Researcher: The target is Group-specific protein from Bacillus: MSKFNSDVQGVLQRILKEKQPELLWIVNCRDFSILEIETIHELRDILADELIEKGFDEQDNINDFGRDLEKLIDVFGDLLP

The starting antibody Fv is: VH: QVQLQESGPGLVKPSETLSLTCTVSGFPHDQLTVHWVRQAPGKGLEWLGVINVYDNTTYNTPFTSRLTISVDTSKNQFSLKLSSVTAADTAVYYCARLGPIRGGHWGQGTLVTVSS VL: EIVLTQSPDFQSVTPKEKVTITCRASQSIHDRLHWYQQKPDQSPKLLIKHASTLESGIPSRFSGSGSGTDFTLTINSLEAEDAATYYCQQAYKTPYTFGQGTKLEIK

Folding the sequences together gives this model.
């Protein structure tokens, strides 16, 4: 069973398929305790870059994609000490 | 230690299908992602595509009609097929890991010559 | 597709001197740029990942810098064994792309 709801899982899959396919296996990961700290930082960096690029509208208000990205960033941030 | 090994015929006739296999060892099976890259003699590096063990693929745009990358997880084998080859497809073909954490591992490469 | 343009295409260099190779991306790739060294009849060898992180086992005379669109590989005291072709690669967006290469020779 995925650790993500279906909306957020799909967003992560699309980003990783485009940006870092080496990490795409994480979408299917059931046990996040196996994630190395370096991997968690890389994921959060990728997501933060996407947030800056596409997560805001022309008035600097966060859009729906940006809200999904914030959820993903928080999921992986909660795995850090 | 991670090892990648390309294999396949070194000579392919024009209009036929180039077929290569990459065998990977020393890496966690469920995390395995393999890229294919080629290099024509005296030329630069060209990314062909990528696949993971869940059969998610991405192909470089010029190759989408001719290229098939596949995986047989029971054998830790990744395959590349390139159809309708011409002399322009003569190159050294590599399978590789290109990721930021576990990347930088390349096979030795295998030369494929397309000639009559 | 993101185009990477390296400069120079070729350079002949005296040992012990500093060498600088540049890579320019056609759009921002943040820090998602890798540098490789390739010697004749060998596979590419990773030198620098994420613009500036030295790969384990690579001599400290190699360094990388830059972000966005402008990146630099520096060799701070050239050794004879550094004669090779150098490539940058972006890992920001598929299809991944490589620069055209920079060939270094020793005078």
């Amino acid at each position: 069973m995925s650790k993500f709801n279906s909306d957020v899982q799909g967003v992560l899959q699309r980003i990783l398929k485009e940006k870092q396919p080496e990490l795409l296996w994480i979408v299917n990961c059931r046990d996040f305790s196996i994630l190395e700290i370096e991997t968690i930082h890389e994921l959060r960096d990728i997501l933060a870059d996407e947030l800056i690029e596409k997560g805001f509208d022309e008035q600097d208000n966060i859009n729906d994609f940006g809200r999904d990205l914030e959820k993903l960033i928080d999921v992986f941030g909660d795995l850090l000490p | 230690q991670v090892q990648l090994q390309e294999s396949g015929p070194g000579l392919v006739k024009p209009s036929e299908t180039l077929s290569l296999t990459c065998t990977v060892s020393g890496f966690p099976h469920d995390q395995l992602t393999v890229h294919w890259v080629r290099q024509a003699p005296g030329k630069g590096l060209e990314w062909l595509g990528v696949i993971n063990v869940y059969d998610n693929t991405t192909y470089n745009t010029p190759f989408t009609s001719r290229l098939t990358i596949s995986v047989d997880t029971s054998k830790n084998q990744f395959s590349l097929k390139l159809s309708s080859v011409t002399a322009a497809d003569t190159a050294v073909y590599y399978c590789a890991r290109l990721g930021p954490i576990r990347g930088g591992h390349w096979g030795q490469g295998t030369l494929v010559t397309v000639s009559s | 597709e993101i185009v990477l343009t390296q400069s120079p295409d070729f350079q002949s260099v005296t040992p012990k001197e500093k060498v600088t190779i540049t890579c320019r991306a056609s759009q921002s790739i943040h820090d998602r740029l890798h540098w490789y060294q390739q010697k004749p009849d060998q596979s590419p060898k990773l030198l620098i990942k994420h613009a500036s992180t030295l790969e384990s086992g690579i001599p400290s005379r190699f360094s990388g810098s830059g972000s966005g669109t402008d990146f630099t590989l520096t060799i701070n005291s050239l050794e004879a064994e550094d004669a090779a072709t150098y490539y940058c690669q972006q890992a920001y967006k598929t299809p991944y792309t490589f620069g055209q290469g920079t060939k270094l020779e020793i005078k």

How does it sit?

Modeller: Every structure and outcome here is predicted, and none comes from measurement. Numbering runs sequentially along each chain, and residues without a chain label are the target's.

The site is largely helical and acidic. Heavy-chain T33, H35, R97, L98 and G99 surround E22, while heavy-chain CDR-H2 covers P21, L24 and W25. Light-chain CDR-L3 lies along E18 to P21, and light-chain H30 and R32 meet D49.

Researcher: With that as the incumbent, how does heavy-chain Y54R with light-chain R32K fare?

Modeller: It is inferior by the score. The tyrosine rests against W25 and N28, and the original arginine forms a salt bridge with D49. The candidate has no reliable pose, so its contacts are unknown.

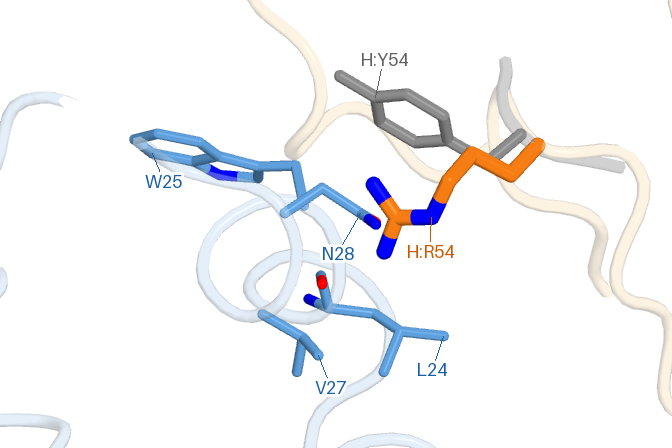
Heavy-chain Y54R overlaid on the incumbent near W25 and N28, with the old side chain gray, the new orange and target residues blue. Only one of the repeated predictions is pictured each time, with dashes for its possible hydrogen bonds; the text follows the consensus of the predictions, so the two can differ.

Researcher: And heavy-chain T33Y/N56I/P100V/I101H?

Modeller: Predicted binding is weaker. The swaps alter residues lying against E22, L24, Q20 and E38, among others. Tyrosine might crowd E22, but the placement is too uncertain to tell.

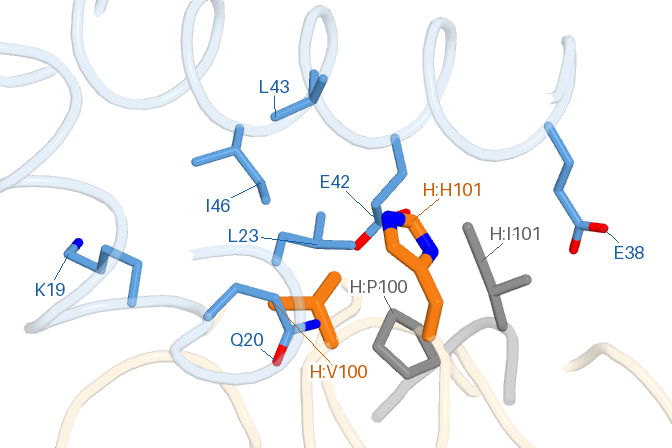
Heavy-chain P100V/I101H overlaid on the incumbent near Q20, E38 and E42.

Researcher: What about light-chain A91H/K93Y?

Modeller: By the score, it is inferior. The alanine only grazes K19, but the lysine pairs with E18. No dependable pose emerges, though tyrosine cannot supply that positive charge.

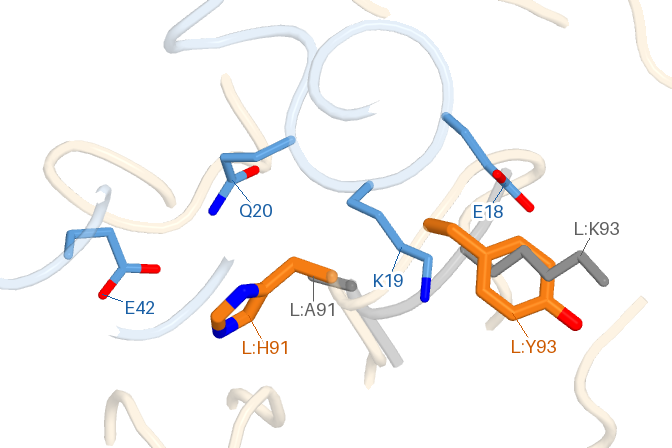
Light-chain A91H/K93Y overlaid on the incumbent near E18 and K19.

Researcher: Heavy-chain P100Q/R102K with light-chain R32G/Y92Q?

Modeller: This candidate is predicted to bind more weakly. The incumbent's arginines pair with E36 and D49, and its tyrosine hydrogen-bonds to K19 and E53. Several polar links are at risk together, and the new arrangement is unresolved.

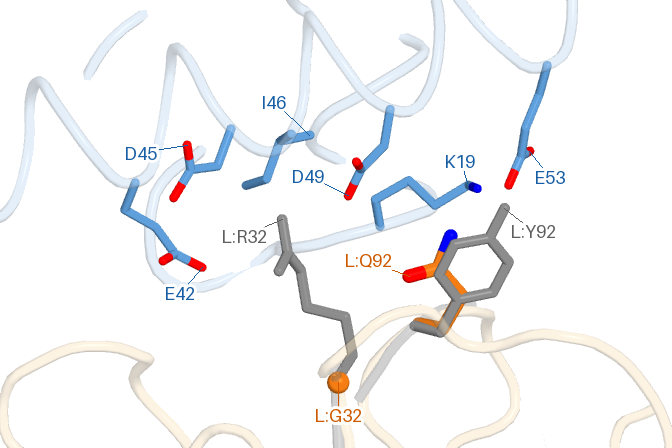
Light-chain R32G/Y92Q overlaid on the incumbent near K19, D49 and E53.

Researcher: How about heavy-chain L98D with light-chain R32V?

Modeller: It is inferior by the score. The leucine's backbone bonds to E22, so aspartate may bring like charges together, while valine cannot form a salt bridge with D49. Without a trustworthy pose, these explanations remain inferences.

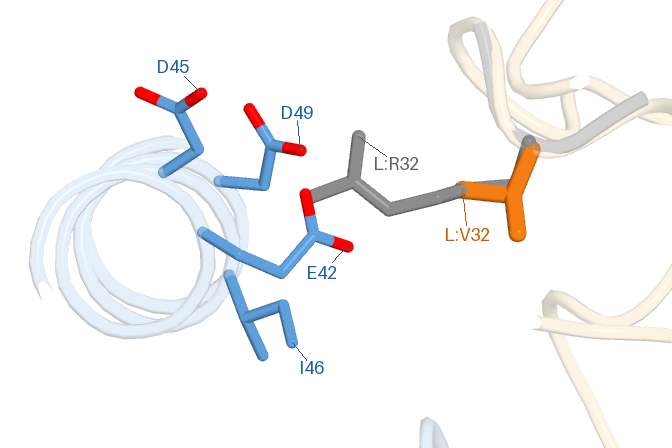
Light-chain R32V overlaid on the incumbent near D49.

Researcher: Heavy-chain T57Y/R97H/P100H with light-chain R32N?

Modeller: Weaker binding is expected. The threonine skims K17, the proline meets Q20 and E42, and the arginines pair with E22 and D49. Removing two positive charges plausibly hurts on this acidic surface, although the new contacts are uncertain.

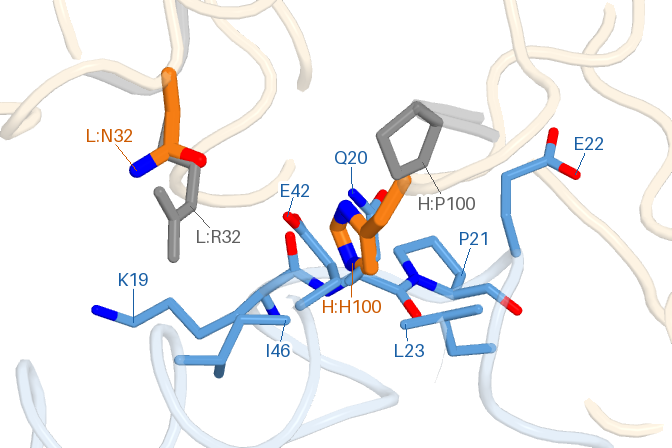
Heavy-chain P100H and light-chain R32N overlaid on the incumbent near Q20 and E42.

Researcher: What of heavy-chain T33L/Y54N/T58L with light-chain T94P?

Modeller: That is inferior by the score. Light-chain T94 shares a backbone hydrogen bond with E18, which proline could disturb, and residues touching E22 and W25 change too. The candidate cannot be placed reliably.

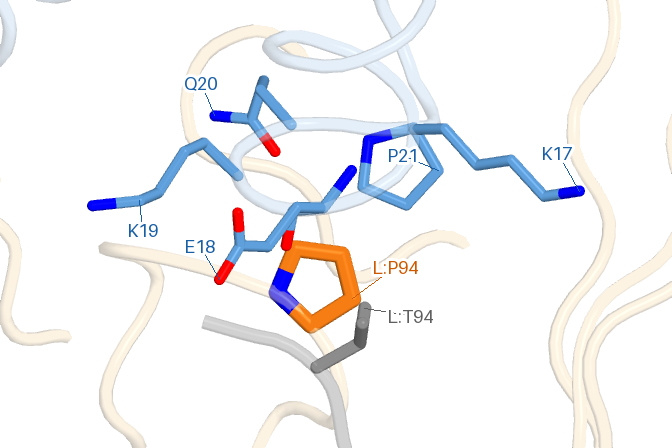
Light-chain T94P overlaid on the incumbent near E18 and P21.

Researcher: Heavy-chain Y54L with light-chain R32K?

Modeller: The pair is predicted to bind more weakly. Leucine remains hydrophobic where tyrosine meets W25, and lysine keeps the charge facing D49. With no settled pose, contacts do not explain the decline.

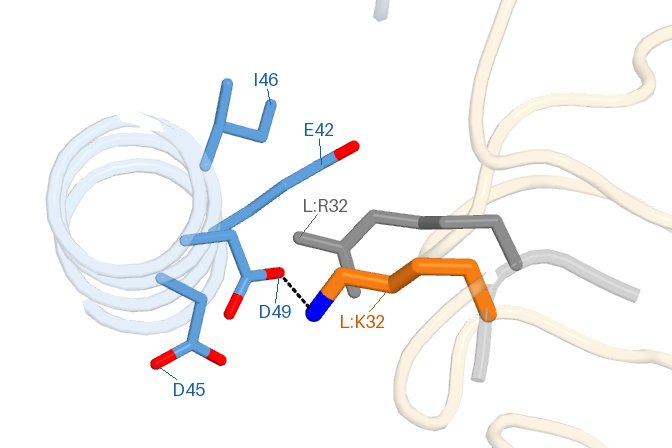
Light-chain R32K near E42 and D49.

Researcher: And heavy-chain L98I with light-chain R32T?

Modeller: It comes out inferior by the score. Threonine lacks arginine's reach and charge toward D49, and isoleucine's branching might disturb the backbone bond to E22. The resulting geometry is unclear.

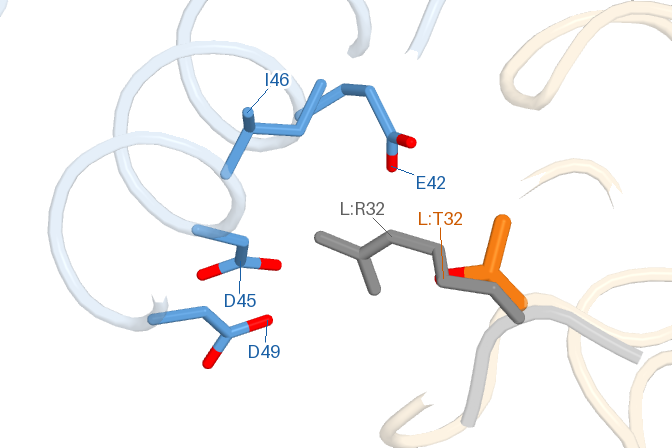
Light-chain R32T overlaid on the incumbent near D49.

Researcher: Heavy-chain D55E/N56D/P100S with light-chain A91F?

Modeller: This is far superior by the score and becomes the incumbent. Where proline simply rests against Q20 and E42, heavy-chain S100 makes a backbone hydrogen bond to Q20 and also hydrogen-bonds to E42. Serine offers an amide hydrogen and a hydroxyl, both absent from proline, which probably suits this polar patch.

Heavy-chain E55 has no steady contact, heavy-chain D56 stays against L24, and light-chain F91 only brushes K19 and Q20. Heavy-chain I101 gains L23, while light-chain K93 loses its E18 salt bridge and light-chain Y96 its P21 packing. No single swap can claim the gain.

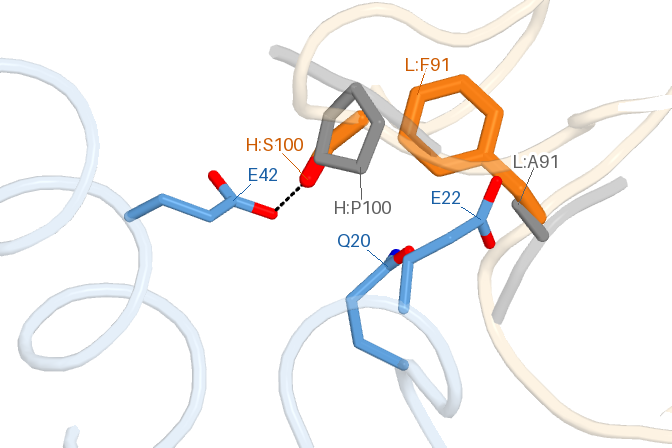
Heavy-chain P100S and light-chain A91F near Q20, E22 and E42.

Researcher: What does light-chain H30R/F91N do?

Modeller: Predicted binding is far weaker. Histidine touches D49 and hydrogen-bonds to E53. Arginine instead forms salt bridges with D45 and D49, but light-chain R32 loses its own to D49, suggesting competition. Asparagine, like phenylalanine, hardly reaches the target.

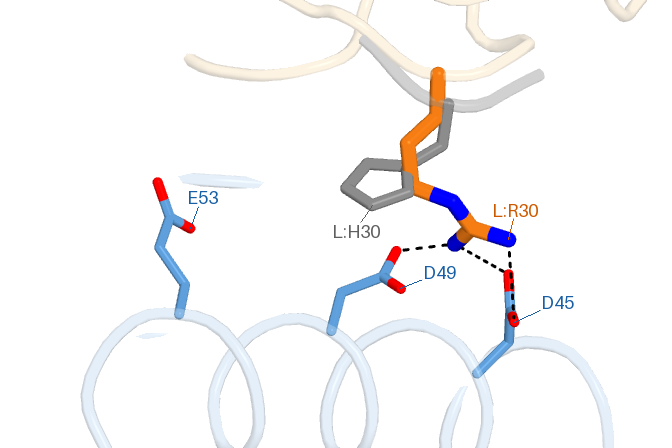
Light-chain H30R near D45, D49 and E53.

Researcher: Heavy-chain S100P/R102D with light-chain H30K/F91A?

Modeller: By the score, it is far inferior. Proline gives up the hydrogen bonds to Q20 and E42, and aspartate abandons the E36 salt bridge. Lysine trades the E53 bond for pairing with D49, and alanine stays marginal. Some packing against K19, E22 and L23 also disappears, so the losses apparently dominate.

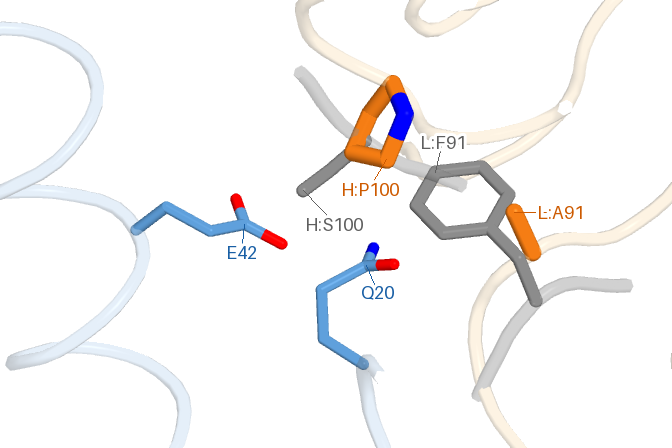
Heavy-chain S100P and light-chain F91A near Q20 and E42.

Researcher: How about heavy-chain Q31V with light-chain K93W?

Modeller: It is expected to bind far more weakly. The glutamine lies against W25, and the lysine against E18 and K19. Valine may be too short or tryptophan too bulky, but no reliable pose confirms either.

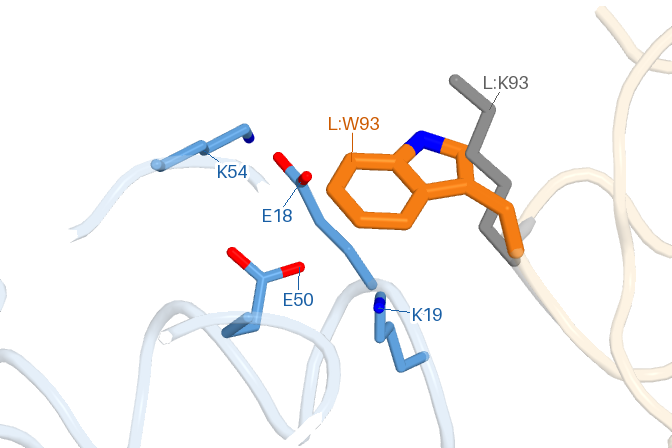
Light-chain K93W near E18 and K19.

Researcher: Heavy-chain E55V/D56N/S100P with light-chain F91A?

Modeller: This candidate is far inferior by the score. It restores three starting residues, including the proline that cannot donate serine's hydrogen bonds to Q20 and E42. That is a plausible cost, though its placement is uncertain.

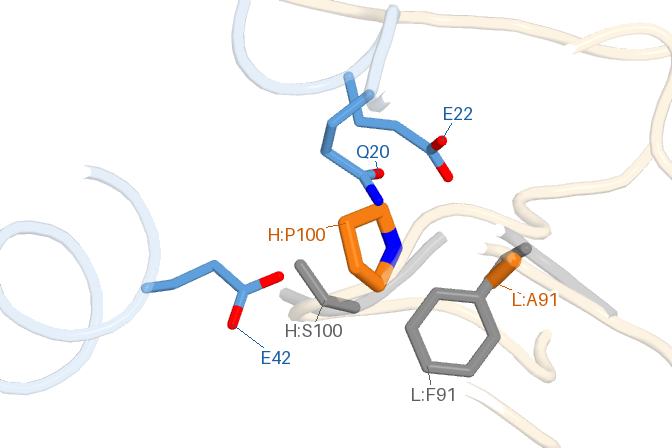
Heavy-chain S100P and light-chain F91A overlaid on the incumbent near Q20 and E42.

Researcher: And heavy-chain R97H/S100Y?

Modeller: Much weaker binding is predicted. The arginine lies against E22, and the serine fits beside Q20 and E42. Histidine may fall short and tyrosine may crowd the site, but the new contacts are unresolved.

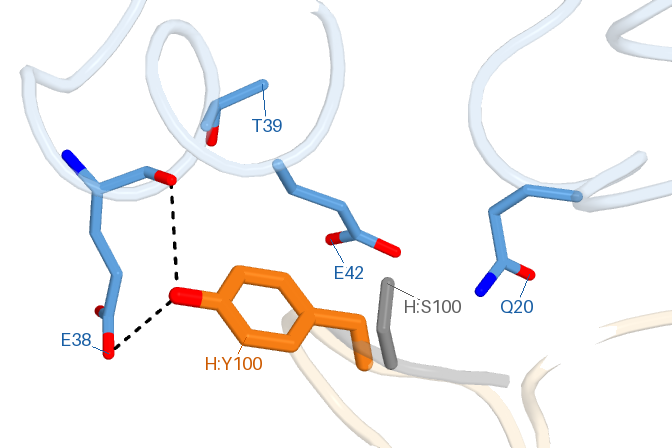
Heavy-chain S100Y near Q20 and E42.

Researcher: What about heavy-chain N52A/Y54G?

Modeller: It is predicted to bind more tightly and takes over as incumbent. Asparagine only skims L24, whereas alanine nestles against P21 and L24. Glycine surrenders tyrosine's contacts with W25 and N28, yet K17 gains a salt bridge from heavy-chain D56 and a backbone hydrogen bond from heavy-chain T57. Together, the smaller residues may let the loop settle closer.

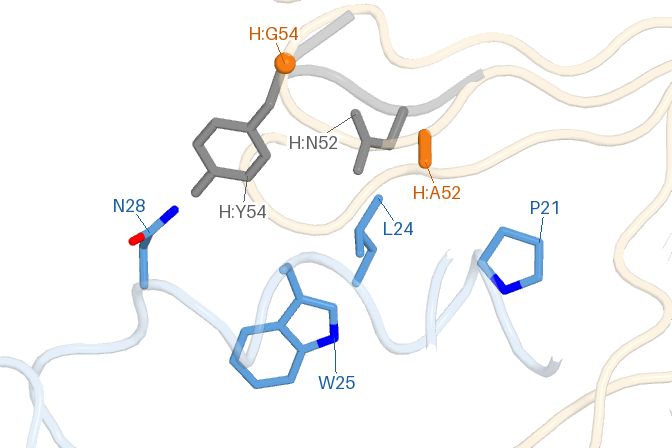
Heavy-chain N52A/Y54G near P21, L24, W25 and N28.

Researcher: And heavy-chain L98R/I101Y?

Modeller: It is far inferior by the score. Arginine touches E22 without leucine's backbone bond, and tyrosine keeps E38 and E42 but loses L23 and T39. Heavy-chain R97 loses its E22 salt bridge, and heavy-chain S100 its backbone bond to Q20, suggesting that the larger side chains displace the loop.

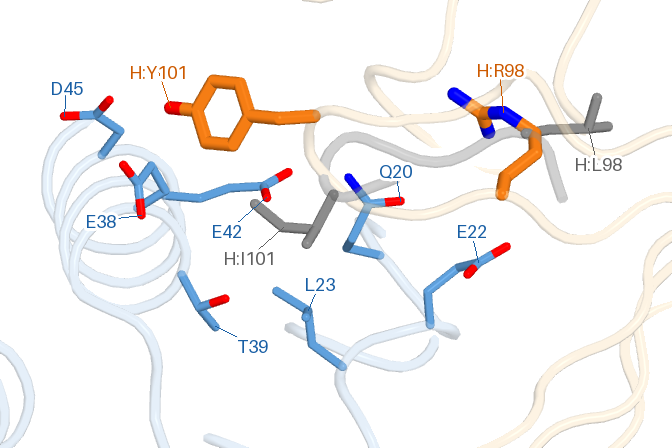
Heavy-chain L98R/I101Y near E22, L23, E38 and E42.

Researcher: Which design is best overall?

Modeller: The one carrying heavy-chain N52A/Y54G/D55E/N56D/P100S and light-chain A91F, far superior to the start by the score: VH: QVQLQESGPGLVKPSETLSLTCTVSGFPHDQLTVHWVRQAPGKGLEWLGVIAVGEDTTYNTPFTSRLTISVDTSKNQFSLKLSSVTAADTAVYYCARLGSIRGGHWGQGTLVTVSS VL: EIVLTQSPDFQSVTPKEKVTITCRASQSIHDRLHWYQQKPDQSPKLLIKHASTLESGIPSRFSGSGSGTDFTLTINSLEAEDAATYYCQQFYKTPYTFGQGTKLEIK

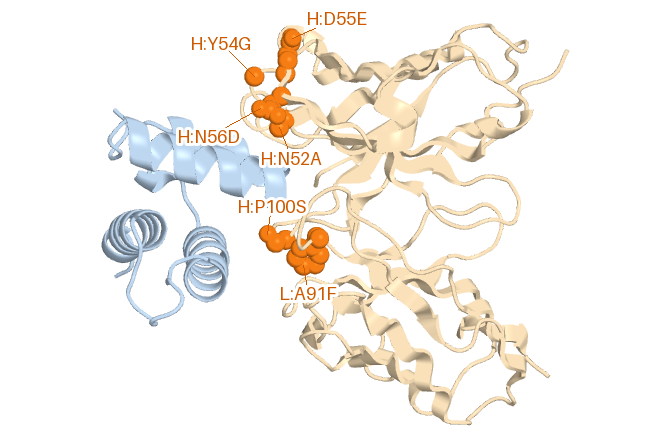
The final complex, with the target pale blue, the binder pale orange and changed side chains as orange spheres.

Researcher: What does this target want from a binder?

Modeller: The predictions favor enclosing E22 with heavy-chain H35, positively charged R97 and the backbone of heavy-chain L98 and G99. They favor a small hydrogen-bond donor at heavy-chain 100 for Q20 and E42, and aliphatic heavy-chain I101 against L23. Small residues at heavy-chain 52 and 54 go with an acidic heavy-chain 56 reaching K17. Heavy-chain R102 and light-chain R32 match E36 and D49, while light-chain Y92, T94 and Y96 hydrogen-bond along E18 to Q20.

They disfavor proline at heavy-chain 100, added bulk in that loop, and replacing those arginines, and extra positive charge alone is no guarantee. Every candidate combines swaps, so each single-position preference remains an inference.